# A minibinder interface on a Planctomycetia polyketide cyclase

The site on this polyketide cyclase from Planctomycetia posed a problem of mixed chemistry: a binder had to cover hydrophobic helices and neighbouring strands while accommodating charged arginines and a loop with exposed backbone.

Target sequence: MKYTVSILIDLPRAEMVELFDNPDNLPCWQRGLQSMQLISGKAGQPGARSRLVFQMGKRRIEMIETITKRNLPAEFDGTYEAAGVFNVVHNRFIAVSASQTRWESDVEFRFSGLFMRFIGLVMKSAFPKQSLQYMQDFKAFAEQGVDVRSL

Starting design, a 94-residue minibinder: MSEFEKQLKAFIQFMYKKSEELGKKVAEAKKKAYAENPDVDEDKIIEQFSDDVAKIFEEFKEKNKGSGVNLDDLLWEIYIDFGFDENVKDKYLN

Structure prediction before any mutation:
Amino acid sequence: MKYTVSILIDLPRAEMVELFDNPDNLPCWQRGLQSMQLISGKAGQPGARSRLVFQMGKRRIEMIETITKRNLPAEFDGTYEAAGVFNVVHNRFIAVSASQTRWESDVEFRFSGLFMRFIGLVMKSAFPKQSLQYMQDFKAFAEQGVDVRSL
Amino acid sequence: MSEFEKQLKAFIQFMYKKSEELGKKVAEAKKKAYAENPDVDEDKIIEQFSDDVAKIFEEFKEKNKGSGVNLDDLLWEIYIDFGFDENVKDKYLN
């Protein structure tokens, strides 16, 4: 399952990307993020693998992030792996003006097994909405200093 | 067990059984498609069954009218369980 989402951020690209690239900011806009632990490689660089832990309601989930491309300020790519799902994300940052940046993400979800692939077909619209929510939370953080942990 | 939890278990068991039944047709479609083109994208084969899957979902929805449970919440919970829990089959399908 593949889709593209985008949002406009009212900041210069260099400033927006500096906020995006700072791991200390991740809990401010990635709802439920509890920890991010480097497993191997060099933090923030291609080939780096990290364990991410999220609290999602009553559920605690883990995934492994692998950074696959770092070409900032233009692009930053990663993969996210769990027991039954594999996610590929290609991020691009476009300076649409001196004061405004467009963040685009190409997203692919790969599900394990026929049952989950059928569930994915039924949920086809839900995943882009979730991706946009993360982008909207980043926009609020970057432009207004909103921290999702305080909401 | 809450009404949500009852509906979640019932939905998973219903959809899993239906997906196994439909899986026989998927397997036949894969065999035919690969005989014609060994490089065919498996995801495109599965997408041919989107209407069948939608009908199965609507069947559950009709049978469970009036439960008061949000079906989007059920689908999201299934994604979390089957996407991130290694023991999910034991939890629902034992």

All structures and binding effects described here were computed, and none is an experimental observation. Each round altered the working design, the best binder up to that point, and was compared with it.

## Helix 3 and the target's strands

Round 1 combined L75Y, E77Y and F84L, and the predicted result was much poorer binding. Binder Leu75 had packed against target Ile119, Val122 and Met123, Glu77 had paired with target Arg59, and Phe84 had covered target Ile61, Met63, Ala82 and Val85. The variant could not be placed reliably, and no single change could be blamed.

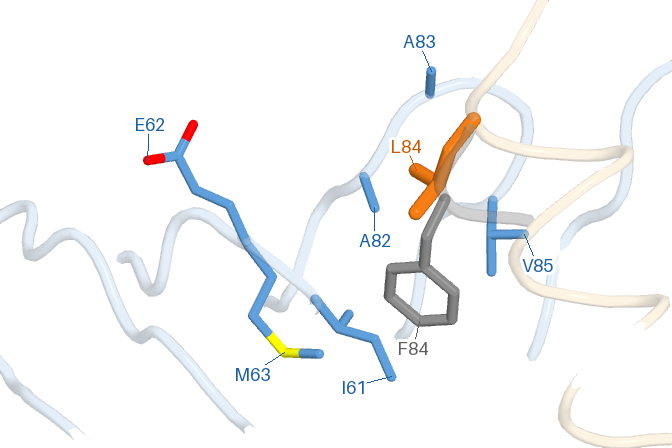
F84L near target Ile61, Met63, Ala82 and Val85, with the old side chain gray, the new one orange and target residues blue. The close-ups each come from a single predicted structure, whose polar contacts are dashed; the text counts only contacts that most of the models share.

In round 2, the F84Y variant and the working design were predicted to bind about equally. Tyrosine covered the same target residues as phenylalanine, suggesting that the ring mattered and the hydroxyl was tolerated. The change was set aside.

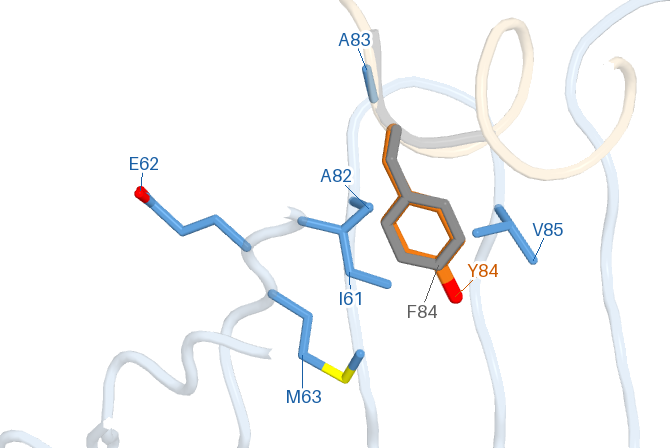
F84Y with target Ile61, Met63, Ala82 and Val85.

## The target's helical face

When round 3 introduced Y16E, V53L and L75K, modelled binding became far worse. Binder Tyr16 had rested on target Phe115, Val53 on Phe118 and Leu75 on the adjoining hydrophobic surface. No dependable binding geometry emerged. Burying charges there was a plausible cost, although the changes were not separated.

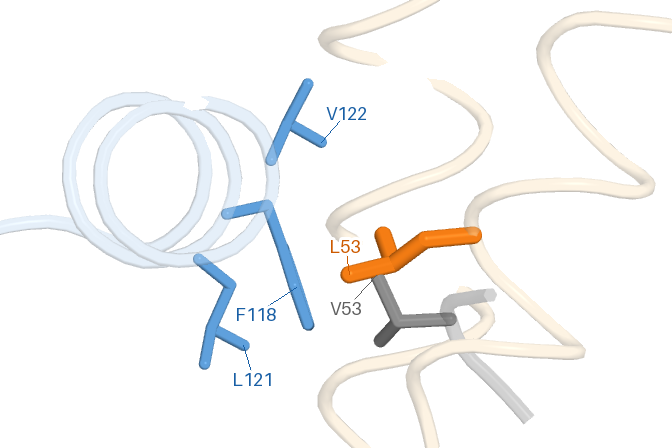
V53L with target Phe118, Leu121 and Val122.

Round 4, I12V, probably made no real difference to predicted affinity. Both side chains only grazed target Phe115, so the missing methyl group presumably mattered little. Ile12 stayed.

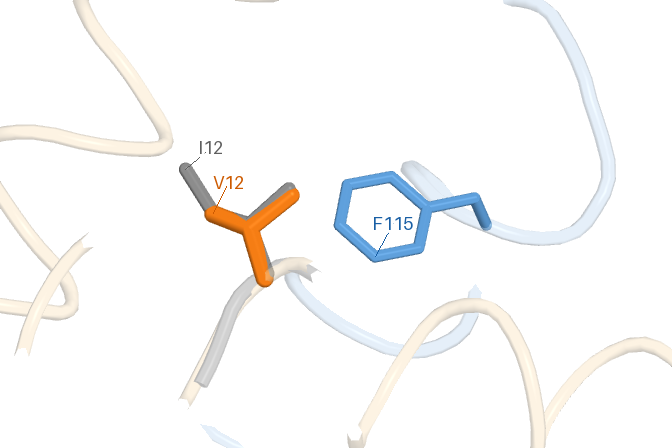
I12V with target Phe115.

## The loop, the arginines and nearby packing

With E86P in round 5, the binder's modelled hold was essentially unchanged. Proline settled against target Ala83, which glutamate had only brushed, but binder Ile46 lost contact with target Leu114, and Trp76 with target Phe127. The change was not kept.

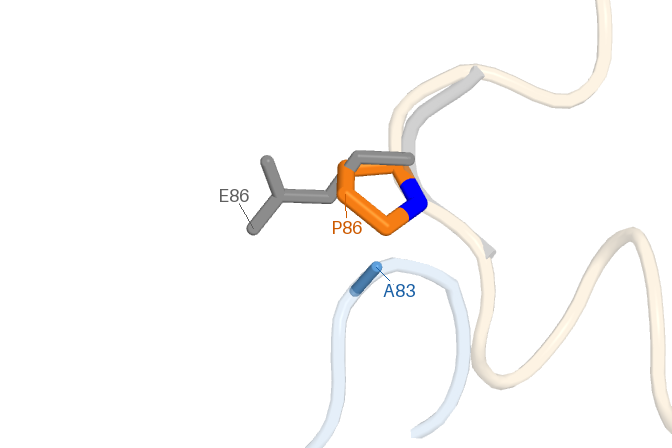
E86P with target Ala83.

Round 6 tested E77N, and the computed result was improved binding. Glutamate had formed a salt bridge with target Arg59, whereas asparagine made only marginal contact, and binder Glu5 took up a bridge to that arginine instead. With binder Asp81 also serving Arg59, the charge at position 77 may have been redundant. This variant became the working design.

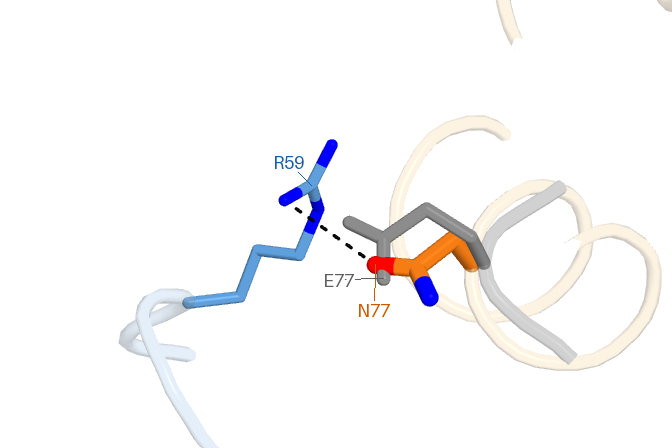
E77N with target Arg59.

The L75P variant of round 7 was predicted to bind far more weakly than the working design. Proline still touched target Val122 and Met123, but the new Glu5 bridge disappeared, as did packing between binder Ser19 and target Phe115. Proline lacks a backbone amide hydrogen and may have distorted helix 3. Leu75 was retained.

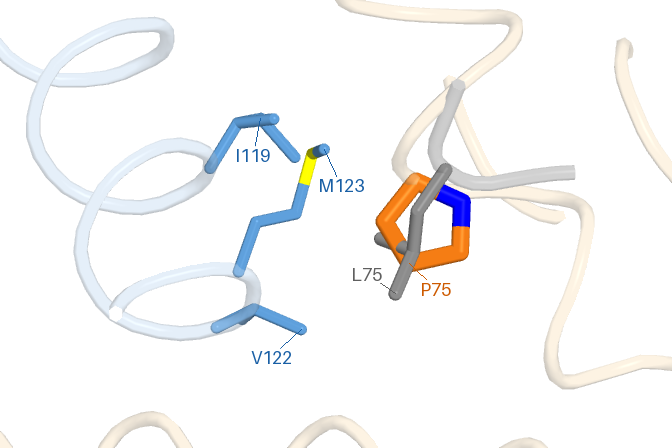
L75P with target Ile119, Val122 and Met123.

For E42D, F84Y and E86P together in round 8, predicted binding got better, and all were carried forward. The shorter Asp42 gave up the packing and salt bridge that glutamate had made with target Arg117. Tyr84 preserved the ring's contacts on the strands, and Pro86 lay against target Ala83. The latter two changes had been neutral singly in an earlier background and E42D was never tested alone, so the source of the gain remained unresolved.

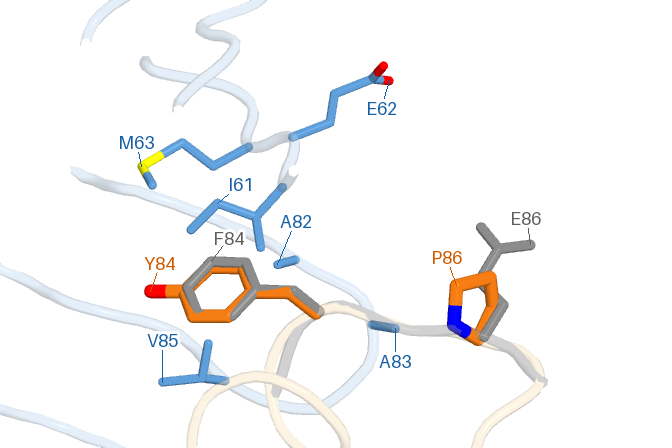
F84Y and E86P with target Ile61, Met63, Ala82, Ala83 and Val85.

## Side-chain size at the helices and loop

Round 9, S19G, gave a likely loss in computed affinity and was discarded. Serine had fitted against target Phe115 and Phe118, while glycine scarcely reached Phe118. Lost packing and glycine's low helix propensity could both have contributed.

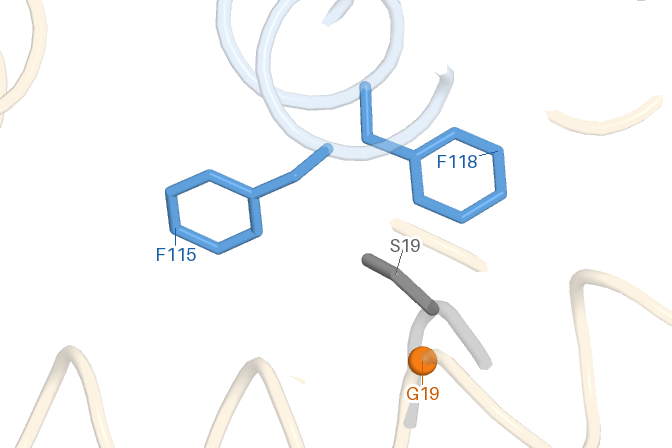
S19G with target Phe115 and Phe118.

With G83W in round 10, the predicted hold loosened greatly. Binder position 83 kept its backbone hydrogen bonding to target Ala83 and Gly84, and the indole added packing on target Val85. However, binder Glu5 and Asn77 both lost contact with target Arg59, suggesting that the bulky ring shifted the binder. Gly83 stayed.

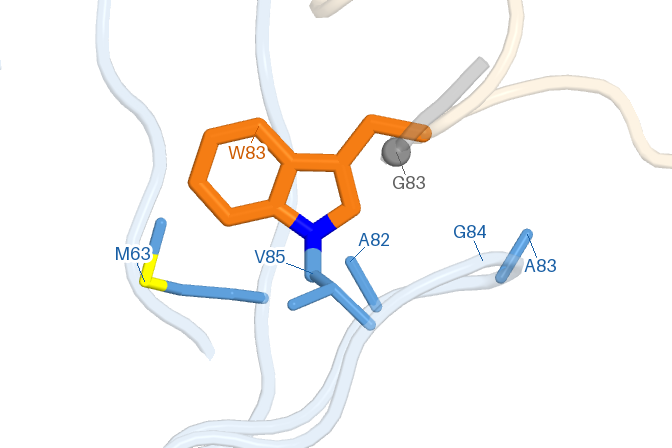
G83W with target Met63, Ala82, Ala83, Gly84 and Val85.

Round 11 introduced Y84I, with much poorer predicted binding as the result. Tyrosine had spanned target Ile61, Met63, Ala82 and Val85, but isoleucine reached only Ile61. A compact, branched side chain apparently could not replace a broad ring, and the change was rejected.

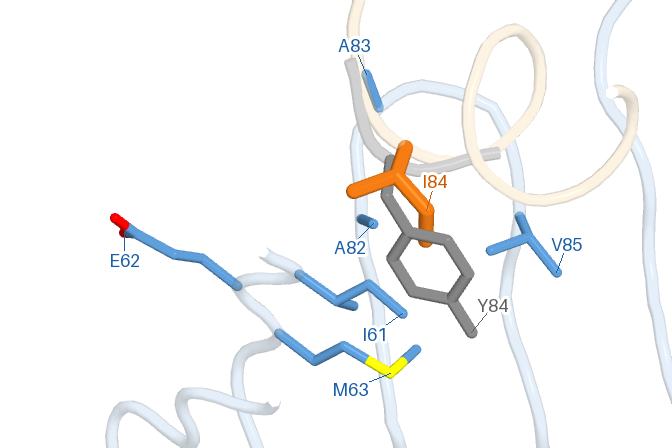
Y84I with target Ile61, Met63, Ala82 and Val85.

## The margins of the helical face

In round 12, a variant carrying M15V, D42Q and W76M roughly matched the working design in modelled binding. Val15 still packed on target Phe115, Gln42 lost aspartate's faint contact with target Arg117, and Met76 kept target Met123 but not Gln130. Gains and losses elsewhere may have offset one another. None of the changes was adopted.

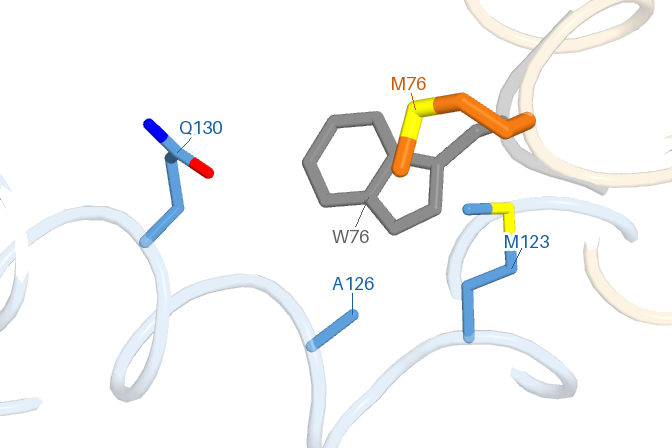
W76M with target Met123, Ala126 and Gln130.

Under S50A in round 13, predicted binding stayed about where it was. Serine and alanine both lay at the fringe of target Leu121, so the hydroxyl appeared to contribute little. The working design kept serine.

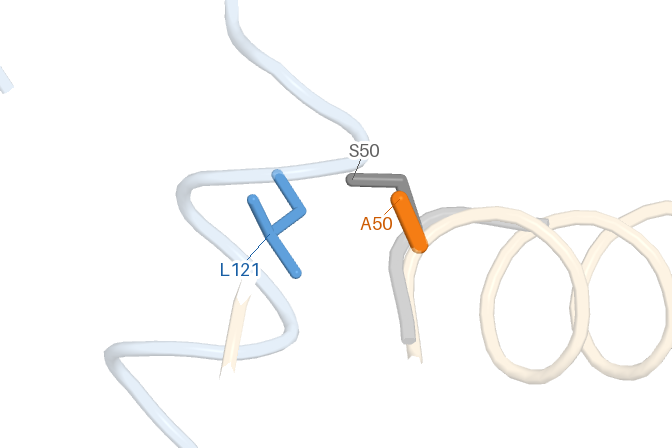
S50A with target Leu121.

## Helix 3 between the target's helices and strands

Round 14, G83S, probably left computed affinity unaltered and was not retained. Serine maintained glycine's backbone hydrogen bonding to target Ala83 and Gly84 and added contact with target Val85. Together with the tryptophan result, this implied room for a small side chain but not a bulky one.

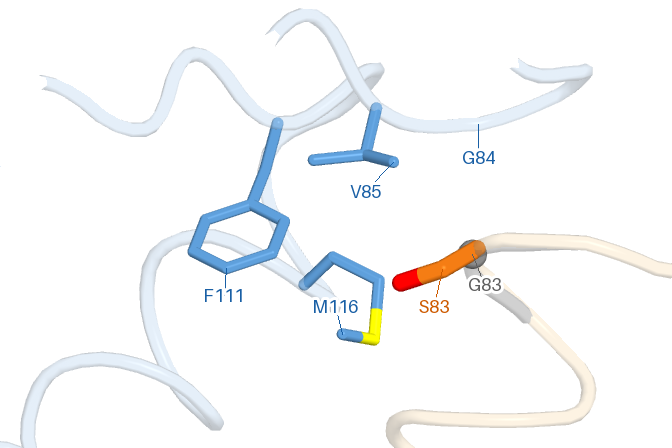
G83S with target Gly84, Val85, Phe111 and Met116.

With I78A in round 15, the modelled hold remained about the same. Isoleucine had packed on target Phe115 and Ile119, whereas alanine made no lasting contact. The large hydrophobic side chain thus seemed dispensable, although alanine offered no advantage and was not kept.

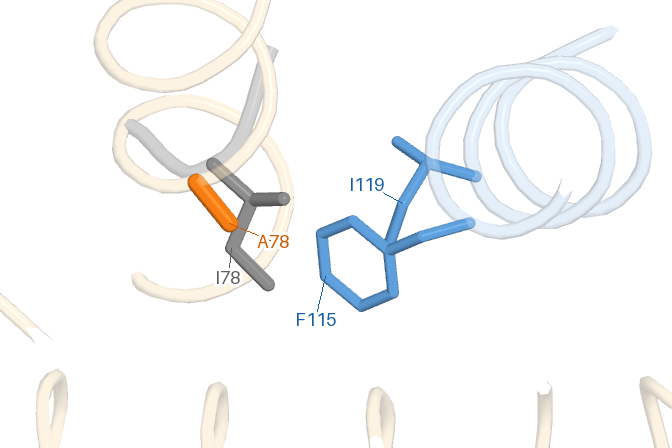
I78A with target Phe115 and Ile119.

Round 16 combined M15L, D43E and Y84L, and the predicted outcome was far poorer binding. Leu15 preserved contact with target Phe115, but Glu43 lost the salt bridge that aspartate had made with target Arg117. Leu84 touched target Met56, Ile61 and Met63 while abandoning Ala82 and Val85. This was consistent with a preference for a ring at binder position 84, though the lost bridge could also have mattered. The variant was dropped.

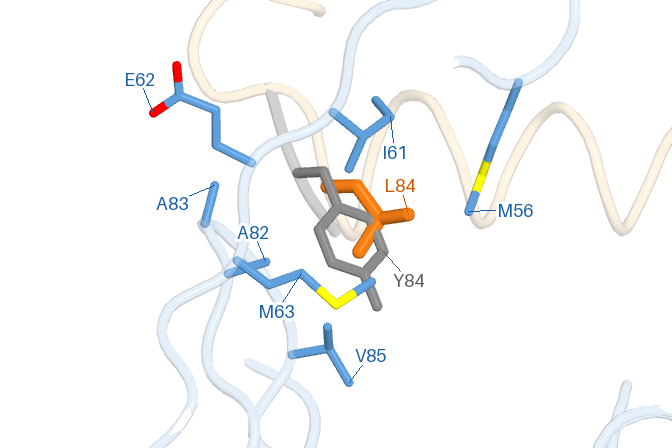
Y84L with target Met56, Ile61, Met63, Ala82 and Val85.

In round 17, the I78T variant was predicted to bind more tightly than the working design, and replaced it. Threonine kept isoleucine's contacts with target Phe115 and Ile119. Binder Val53 gained target Val122, while Ser19 lost target Phe115 and Leu75 lost target Ile119. Threonine may have fitted more easily than isoleucine while keeping packing that alanine lacked, but the contacts did not clearly explain the gain.

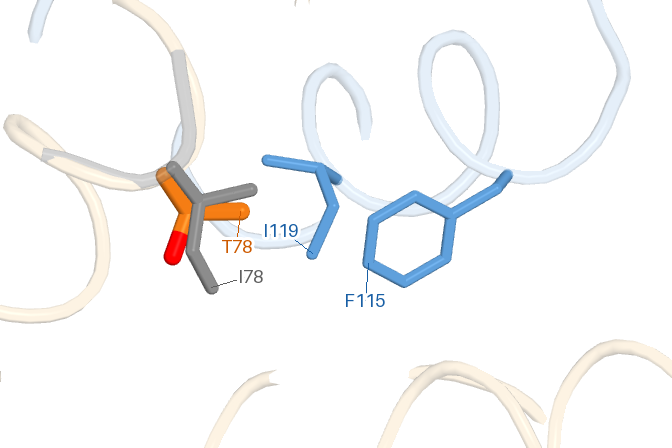
I78T with target Phe115 and Ile119.

## The resulting complex

The best design overall carried E42D, E77N, I78T, F84Y and E86P. Its predicted binding was far better than that of the starting design, and its interface was modelled with confidence.

Final sequence: MSEFEKQLKAFIQFMYKKSEELGKKVAEAKKKAYAENPDVDDDKIIEQFSDDVAKIFEEFKEKNKGSGVNLDDLLWNTYIDFGYDPNVKDKYLN

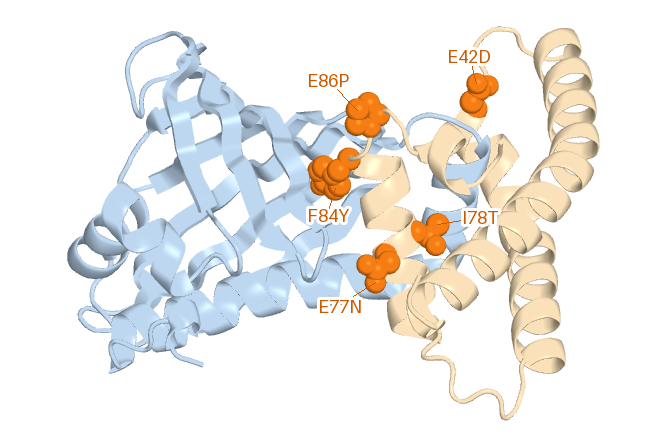
The final complex, with the target pale blue, the binder pale orange and side chains differing from the start shown as orange spheres.

## What the target favored

The predictions favored broad, mostly hydrophobic coverage of the target's helices. Binder Met15, Tyr16 and Phe82 met target Phe115, while Leu22, Val26, Ile46 and Val53 surrounded target Phe118. Binder Leu75, Trp76 and Tyr79 covered target Met123 and its neighbours. Within this face, serine was preferred to glycine at binder position 19, and threonine to isoleucine at position 78.

At the strands and loop, the models favored an aromatic ring at binder position 84, spanning target Ile61, Met63, Ala82 and Val85, and glycine or serine at position 83, whose backbone bonded to the target loop. Target Arg59 was served by acidic Glu5 and Asp81 and by hydrogen bonds from neutral Asn77 and Tyr92, while target Arg117 paired with binder Asp43.

The predictions argued against proline at binder position 75, glycine at 19, a bulky residue at 83 and isoleucine at 84. Leucine at 84 and charges on the hydrophobic face were also suspect, although they were tested only alongside other changes.